# A nanobody against a yippee-like protein

A single methionine, sitting on a loop of the target, lay against the starting nanobody's CDR1, CDR3 and framework all at once. The target was Protein yippee-like from Mesangiospermae, or possibly one domain of it.

The target sequence: MLRCTMILFLKLFRHGRAFLFSHAMNITVGPKEDRHLMTGLHTVADVHCVDCREVLGWKYERAYEASQKYKEGKFILEKSKIVRDNW

The starting nanobody: QVQLQESGGGLVQAGGSLRLSCAASGHTSSVIEMGWFRQAPGKEREFVGAINLIDDTTSYADSVKDRFTISRDNAKNTVYLEMNNLKPEDTAVYYCAAQSFSPKRPTAEFGRLYWGQGTQVTVSS

In silico complex, binder last:
Amino acid sequence: MLRCTMILFLKLFRHGRAFLFSHAMNITVGPKEDRHLMTGLHTVADVHCVDCREVLGWKYERAYEASQKYKEGKFILEKSKIVRDNW
Amino acid sequence: QVQLQESGGGLVQAGGSLRLSCAASGHTSSVIEMGWFRQAPGKEREFVGAINLIDDTTSYADSVKDRFTISRDNAKNTVYLEMNNLKPEDTAVYYCAAQSFSPKRPTAEFGRLYWGQGTQVTVSS
């Protein structure tokens, strides 16, 4: 209603302030950008709530190191910006 | 601010084993991935391996795969590098690194990269 709501059909992984999801709903994916992370070059895109447009985290669009390809397609989202709408 | 402190380095004979530790302190809740790099004299720093703290996925450089294992102790904010069957070419300064997560911060600060001071590993033949 007034906050970003995401309903995910998946087991959640969480650590500290971050959730990692394989699927996300009610989001839009922003422009792709190349960034050098600790584990090498990645293409990422900011993830926004469709309702309030707040930046929630990012999507791993591509990983250029073979060892990092497990990240592709996954979303890392900030815990404090996500409200569970019923369980 | 995240501080990283490596320990466990030393001198070991070829074929031996060592376990390195990296203790994280400060704003550790923002850290989403930790890993190890190494730098031998006259060479560039190279990736050794990493652990994704969110889902515990580990990844390794091909040169150390099947000999090195990364694990963590959540209660102590500590990541380990278990090094087995060590070879003289593994001789290097080993650095711990951490990747933070900061999506609302300025884009130029897309997640800071923090480094430890390094610990020497020397493998004699």

Every structure and outcome here was computed, not measured. Numbering runs sequentially along each chain, without an antibody scheme.

That methionine was the target's M38. Beside it lay a strand surface including A18, L20, W58 and I76, and a helix bearing Q68, Y70 and K71. Each trial made replacements in the binder and was compared with the best design so far, the reference.

## Trial 1

L53F and D55N, both in CDR2, seemed to hurt predicted binding badly. The original side chains had rested on the target's H15 and F13, respectively. With a larger ring and a charge removed, the variant found no reliable pose, so neither replacement could be singled out.

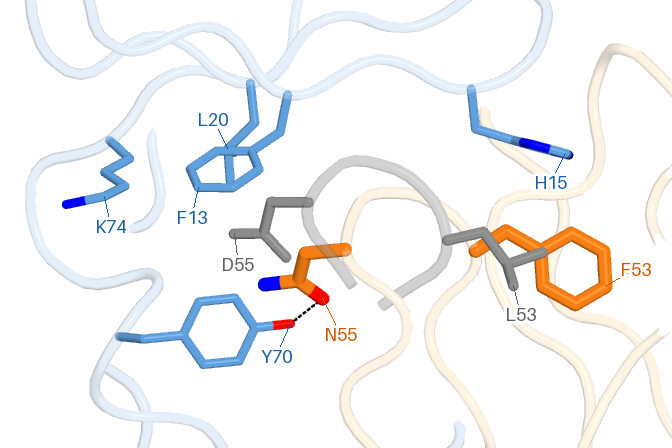
D55N and L53F near the target's F13, H15 and Y70, with old side chains gray, new ones orange and target residues blue. These views use one predicted model apiece and draw its polar contacts as dashes; the description keeps to bonds found in a majority of the models.

## Trial 2

V31P in CDR1 and S102Y in CDR3 were expected to weaken the complex. The binder lost backbone hydrogen bonds from position 31 to the target's H15 and from S29 to the target's R17. Proline lacks an amide hydrogen and restricts the backbone, which may explain this. The tyrosine found no lasting partner.

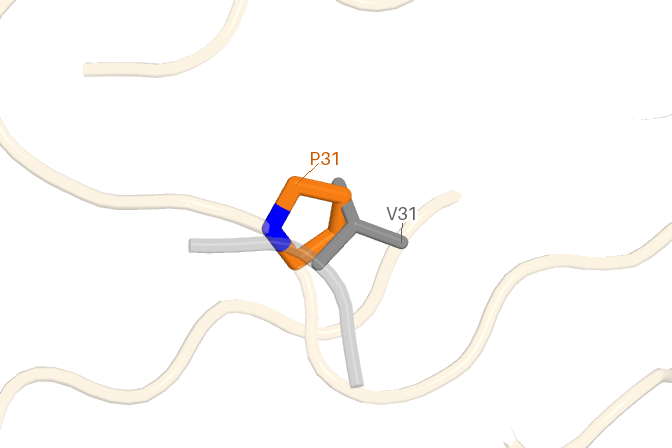
V31P, with no target residue close enough to be drawn.

## Trial 3

For S29L and I32M in CDR1, the predicted result was essentially no change. The leucine gave up the backbone bond to the target's R17, while the methionine traded the target's I76 for L37 and W58. CDR3 gained contacts and CDR2 lost some, perhaps balancing out. The starting design remained the reference.

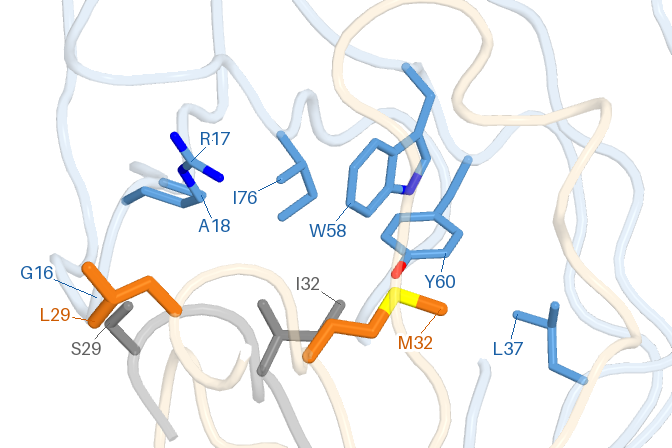
I32M and S29L with the target's R17, L37, W58 and I76.

## Trial 4

Introducing Q99V and L113W into CDR3 sharply lowered predicted affinity. Both original residues had leaned on the target's M38, and the glutamine also hydrogen-bonded to its backbone. Valine's side chain cannot make that bond, and tryptophan may have been too bulky. No dependable pose emerged.

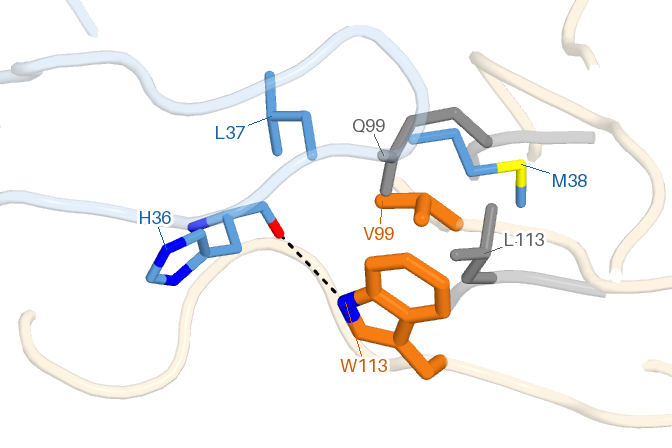
Q99V and L113W beside the target's H36, L37 and M38.

## Trial 5

D55Y in CDR2 and F110A in CDR3 appeared to harm modelled binding. The tyrosine kept the target's F13 and added L20, Y70 and K74. The alanine, however, lost the phenylalanine's hold on the target's R35 and W58, which may have outweighed those additions.

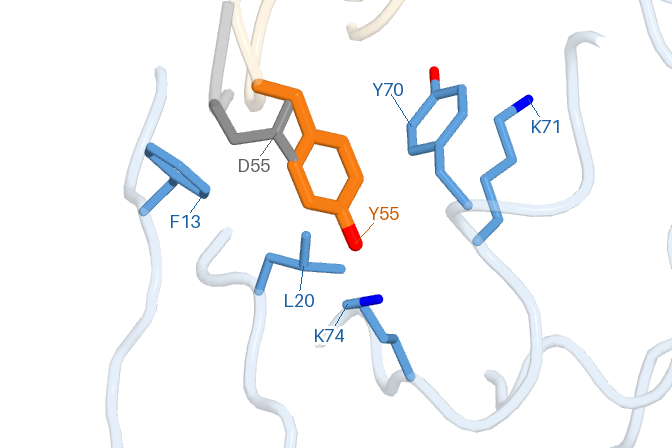
D55Y among the target's F13, L20, Y70 and K74.

## Trial 6

E33P and M34A in CDR1, with L53V and S59E in CDR2, were expected to weaken the complex greatly. The binder's E33 had formed a salt bridge with the target's K71, which proline cannot do, and its S59 had hydrogen-bonded to the target's Q68. With no convincing pose, the cause stayed uncertain.

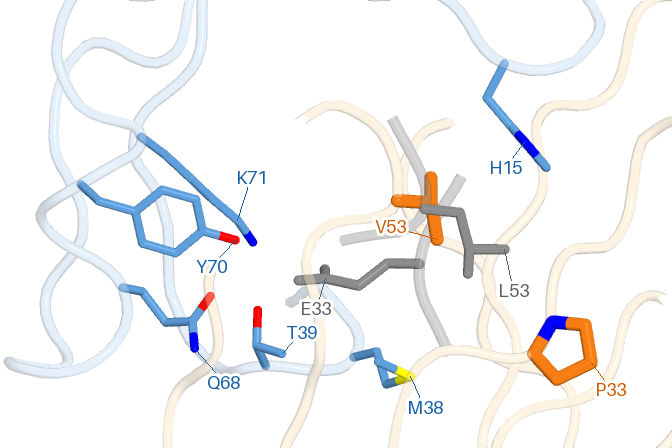
E33P and L53V laid onto the earlier pose, near the target's H15, M38 and K71.

## Trial 7

The prediction for N52G and I54K in CDR2 was a heavy loss. The asparagine had hydrogen-bonded to the target's Y70, and the isoleucine had nestled among F13, R14, H15, L20 and I76. Losing that bond and pushing a charge into a largely oily patch could each explain why the variant never settled.

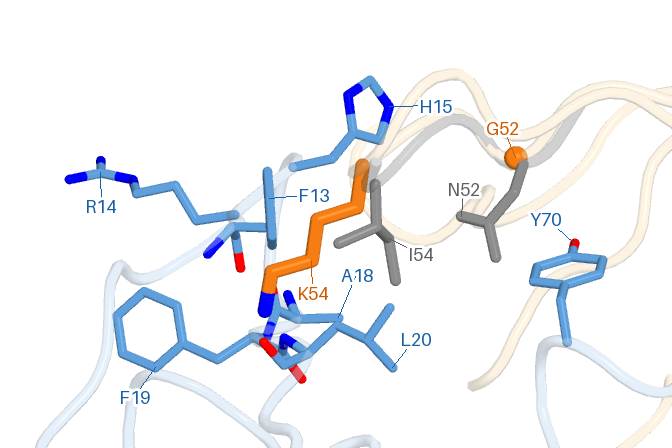
I54K and N52G laid onto the earlier pose, near the target's F13, L20 and Y70.

## Trial 8

Introducing S29F into CDR1 and F110Q into CDR3 raised predicted affinity. The new ring lay against the target's G16 and R17, and the backbone bond to R17 survived. The glutamine exchanged packing on the target's R35 and W58 for a hydrogen bond to R35, a natural partner for an amide oxygen. Either could have helped, and both entered the new reference.

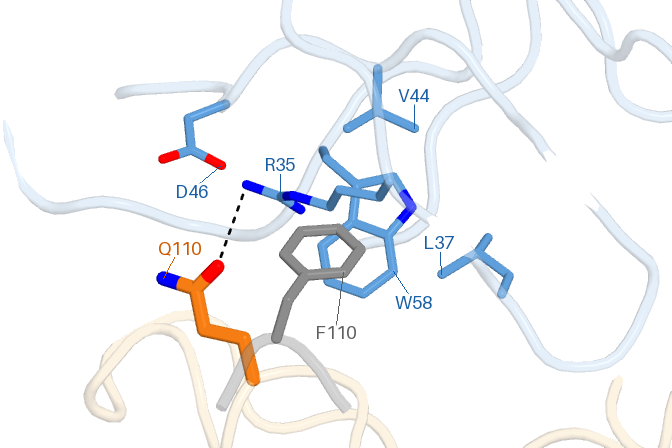
F110Q with the target's R35, D46 and W58.

## Trial 9

D55L in CDR2, with A98I, Q99I and K104N in CDR3, seemed to damage predicted binding severely. The binder's K104 had been near the target's like-charged K81, but any relief was not enough to yield a credible pose. As in trial 4, position 99 lost the side chain that could bond to the target's M38 backbone.

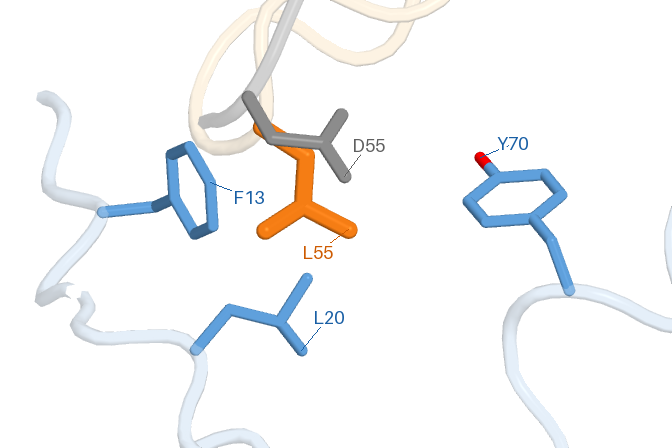
D55L laid onto the earlier pose, near the target's F13, L20 and Y70.

## Trial 10

F29V in CDR1 and S102G in CDR3 were expected to loosen the complex. Valine kept the backbone bond to the target's R17 but lost the ring's packing on G16 and R17, suggesting that the ring had been useful. The glycine may also have mattered, since its neighbours F101 and P103 lost touch with the target's R17 and L56, respectively.

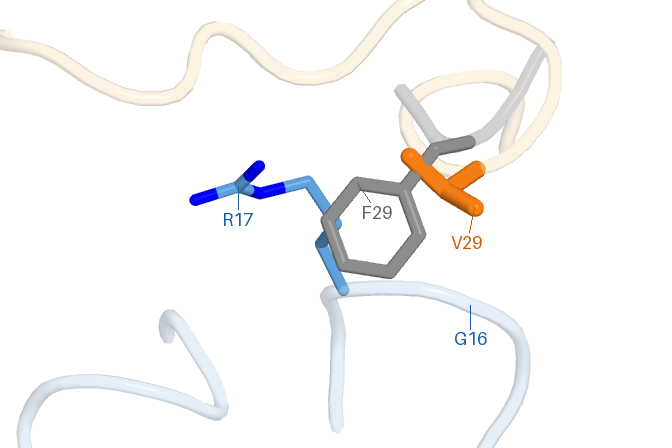
F29V beside the target's G16 and R17.

## Trial 11

For G35W in CDR1 and I54L in CDR2, the computed verdict was a large loss. The glycine had only grazed the target's M38, yet there may have been no room for tryptophan. Leucine was a milder change, facing the target's L20 and I76, but without a trustworthy pose the two could not be separated.

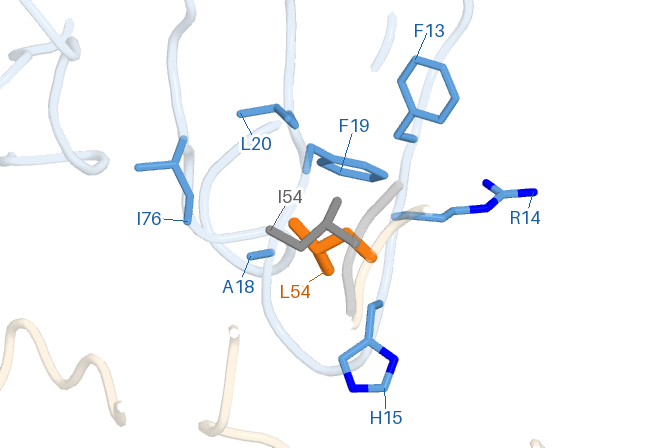
I54L laid onto the earlier pose, near the target's F13, L20 and I76.

## Trial 12

Introducing F29L and A50M into CDR1 and CDR2, with F101E and P103T in CDR3, cut predicted affinity drastically. The binder's F101 had spread across the target's A18, G57, W58, I76, L77 and E78. A carboxylate seems poorly suited to that mostly nonpolar surface with its acidic edge, though no firm pose was available to check.

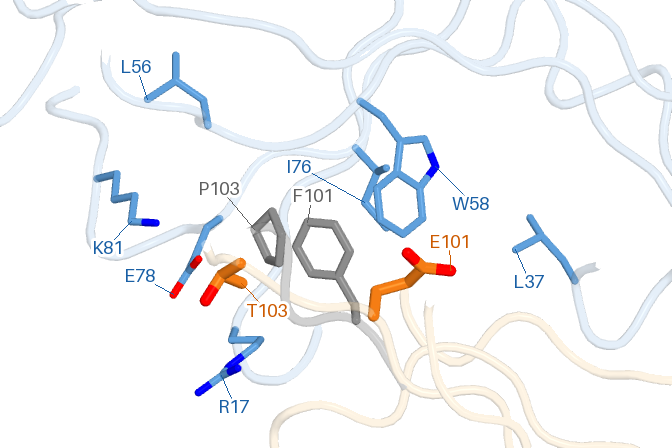
F101E and P103T laid onto the earlier pose, near the target's W58, I76 and E78.

## Trial 13

I54M in CDR2 and F101I in CDR3 appeared to hurt modelled binding greatly. The methionine held most of its predecessor's contacts. The isoleucine, however, no longer reached the target's R17, A18 or G57, and the binder's Q110 lost its bond to the target's R35. Oily character alone apparently could not stand in for a broad ring.

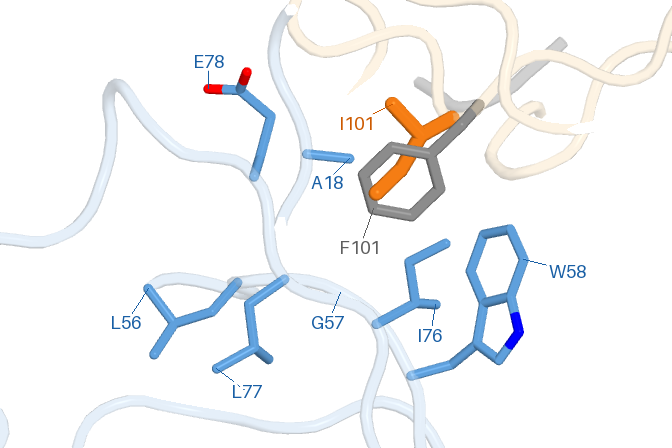
F101I with the target's A18, G57, W58 and I76.

## Trial 14

I54L in CDR2, with Q99E, T107G and L113T in CDR3, was expected to strengthen the complex. The leucine settled on the target's A18, L20 and I76, while CDR2 let go of F13 and H15. The glutamate retained the bond to the target's M38 backbone and also touched L37. The threonine stayed on M38, and position 107 remained without a steady partner.

These contacts did not clearly explain the gain, and all four replacements joined the new reference. Leucine's acceptability here pointed to G35W as the likelier trouble in trial 11.

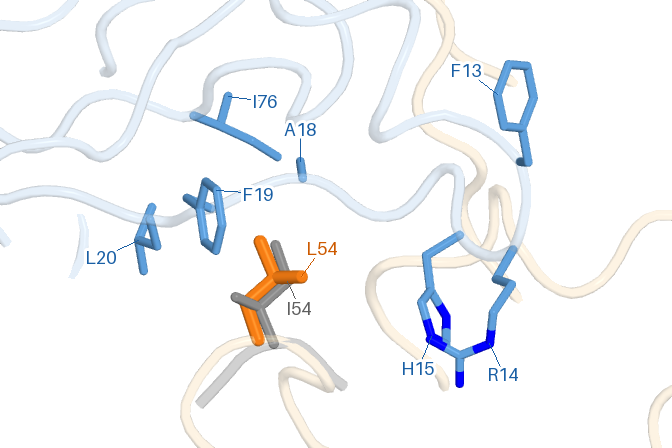
I54L with the target's F13, A18, L20 and I76.

## Trial 15

The prediction for I32Y and E33D in CDR1, S59Y in CDR2 and P103G in CDR3 was a steep loss. Aspartate kept the charge but may have been too short to reach the target's K71. Glycine removed a rigid ring that had rested on the target's L56, G57 and E78. No reliable pose showed which replacement mattered.

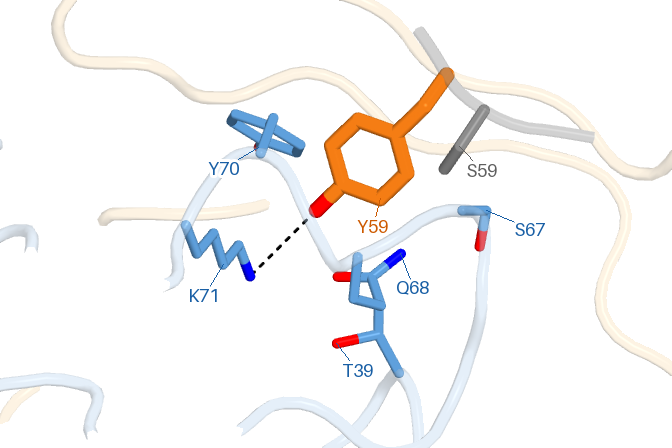
S59Y near the target's S67, Q68 and Y70.

## Trial 16

Introducing L54Y and S59Y into CDR2, with F101L and P103A in CDR3, greatly reduced predicted affinity. The pose shifted, with the binder's Y54 and Y59 hydrogen-bonding to the target's K71 and Q68, respectively. But the target's A18 lost both its partners, and the alanine gave up the proline's packing. The polar bonds apparently could not make up for a poorer fit on the strands.

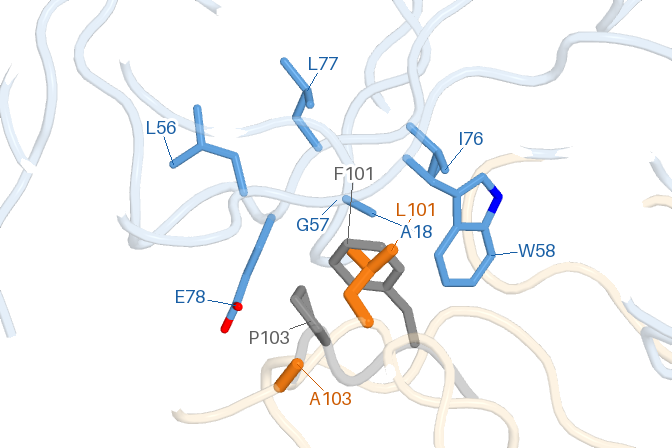
F101L and P103A with the target's A18, L56, W58 and E78.

## Trial 17

I32Y in CDR1, T57V and S59N in CDR2, and A97Q in CDR3 seemed very harmful to predicted binding. The original residues had met the target's I76, Y70, Q68 and M38, respectively. Larger side chains at 32 and 97 may have crowded the interface, but this remained a guess without a settled pose.

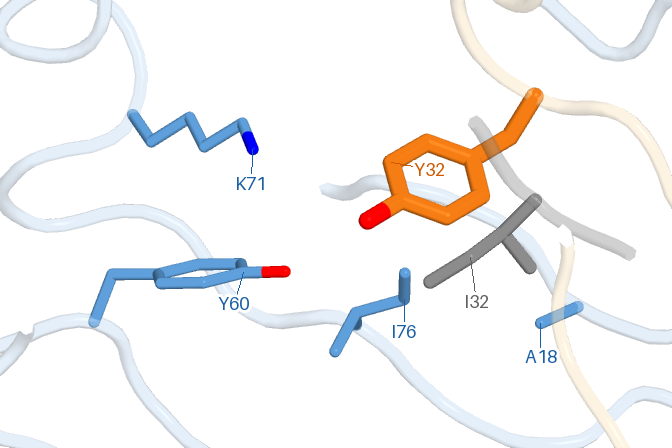
I32Y near the target's A18, Y60 and I76.

## Trial 18

M34W in CDR1 and F101I in CDR3 were expected to weaken the complex severely, and no convincing pose formed. The methionine had only brushed the target's M38, so tryptophan may have disturbed the nanobody's own packing. Position 101 again lost the ring that had covered the target's W58 and I76.

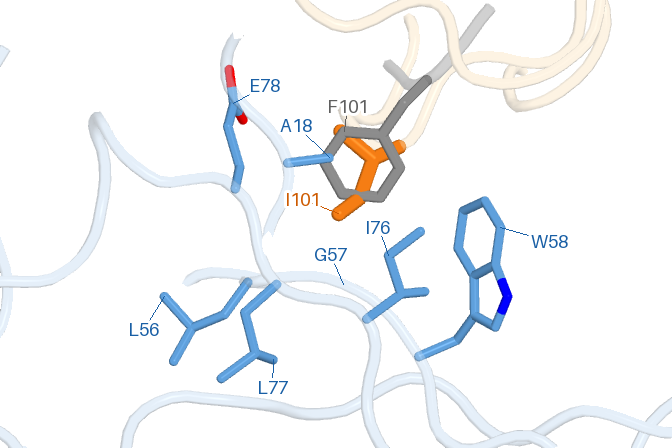
F101I with the target's G57, W58, I76 and L77.

## What the predictions favored

The best design came from trial 14 and carried S29F, I54L, Q99E, T107G, F110Q and L113T. Its predicted binding was far better than that of the start, although its modelled interface was only moderately confident.

Its sequence: QVQLQESGGGLVQAGGSLRLSCAASGHTFSVIEMGWFRQAPGKEREFVGAINLLDDTTSYADSVKDRFTISRDNAKNTVYLEMNNLKPEDTAVYYCAAESFSPKRPGAEQGRTYWGQGTQVTVSS

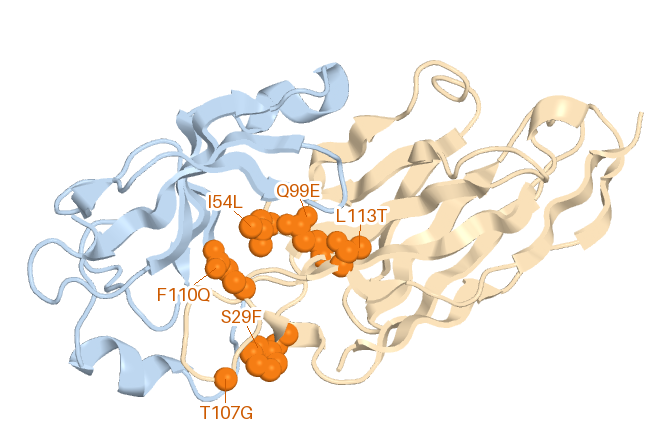
The final complex, with the target pale blue, the binder pale orange and side chains that differ from the start as orange spheres.

On the target's strands, the predictions favored the binder's F101 over W58 and I76, a rigid P103 beside it, and an aliphatic residue at 54 against L20 and I76. At the target's R17, they favored a backbone bond with an aromatic ring at binder position 29. The target's M38 was best enclosed by the binder's F37, a small A97, and glutamine or glutamate at 99 bonding to its backbone.

Polar pairs completed the model. The binder's E33, N52 and S59 met the target's K71, Y70 and Q68, while its K104 and R105 formed salt bridges with the target's D46 and E78, despite like charges nearby.

Because replacements always came in groups, the warnings are inferences. The predictions disfavored losing the ring at 101, putting charge at 54, or placing branched nonpolar residues at 99. They also argued against proline at 31 or 33, and against added bulk around the target's M38.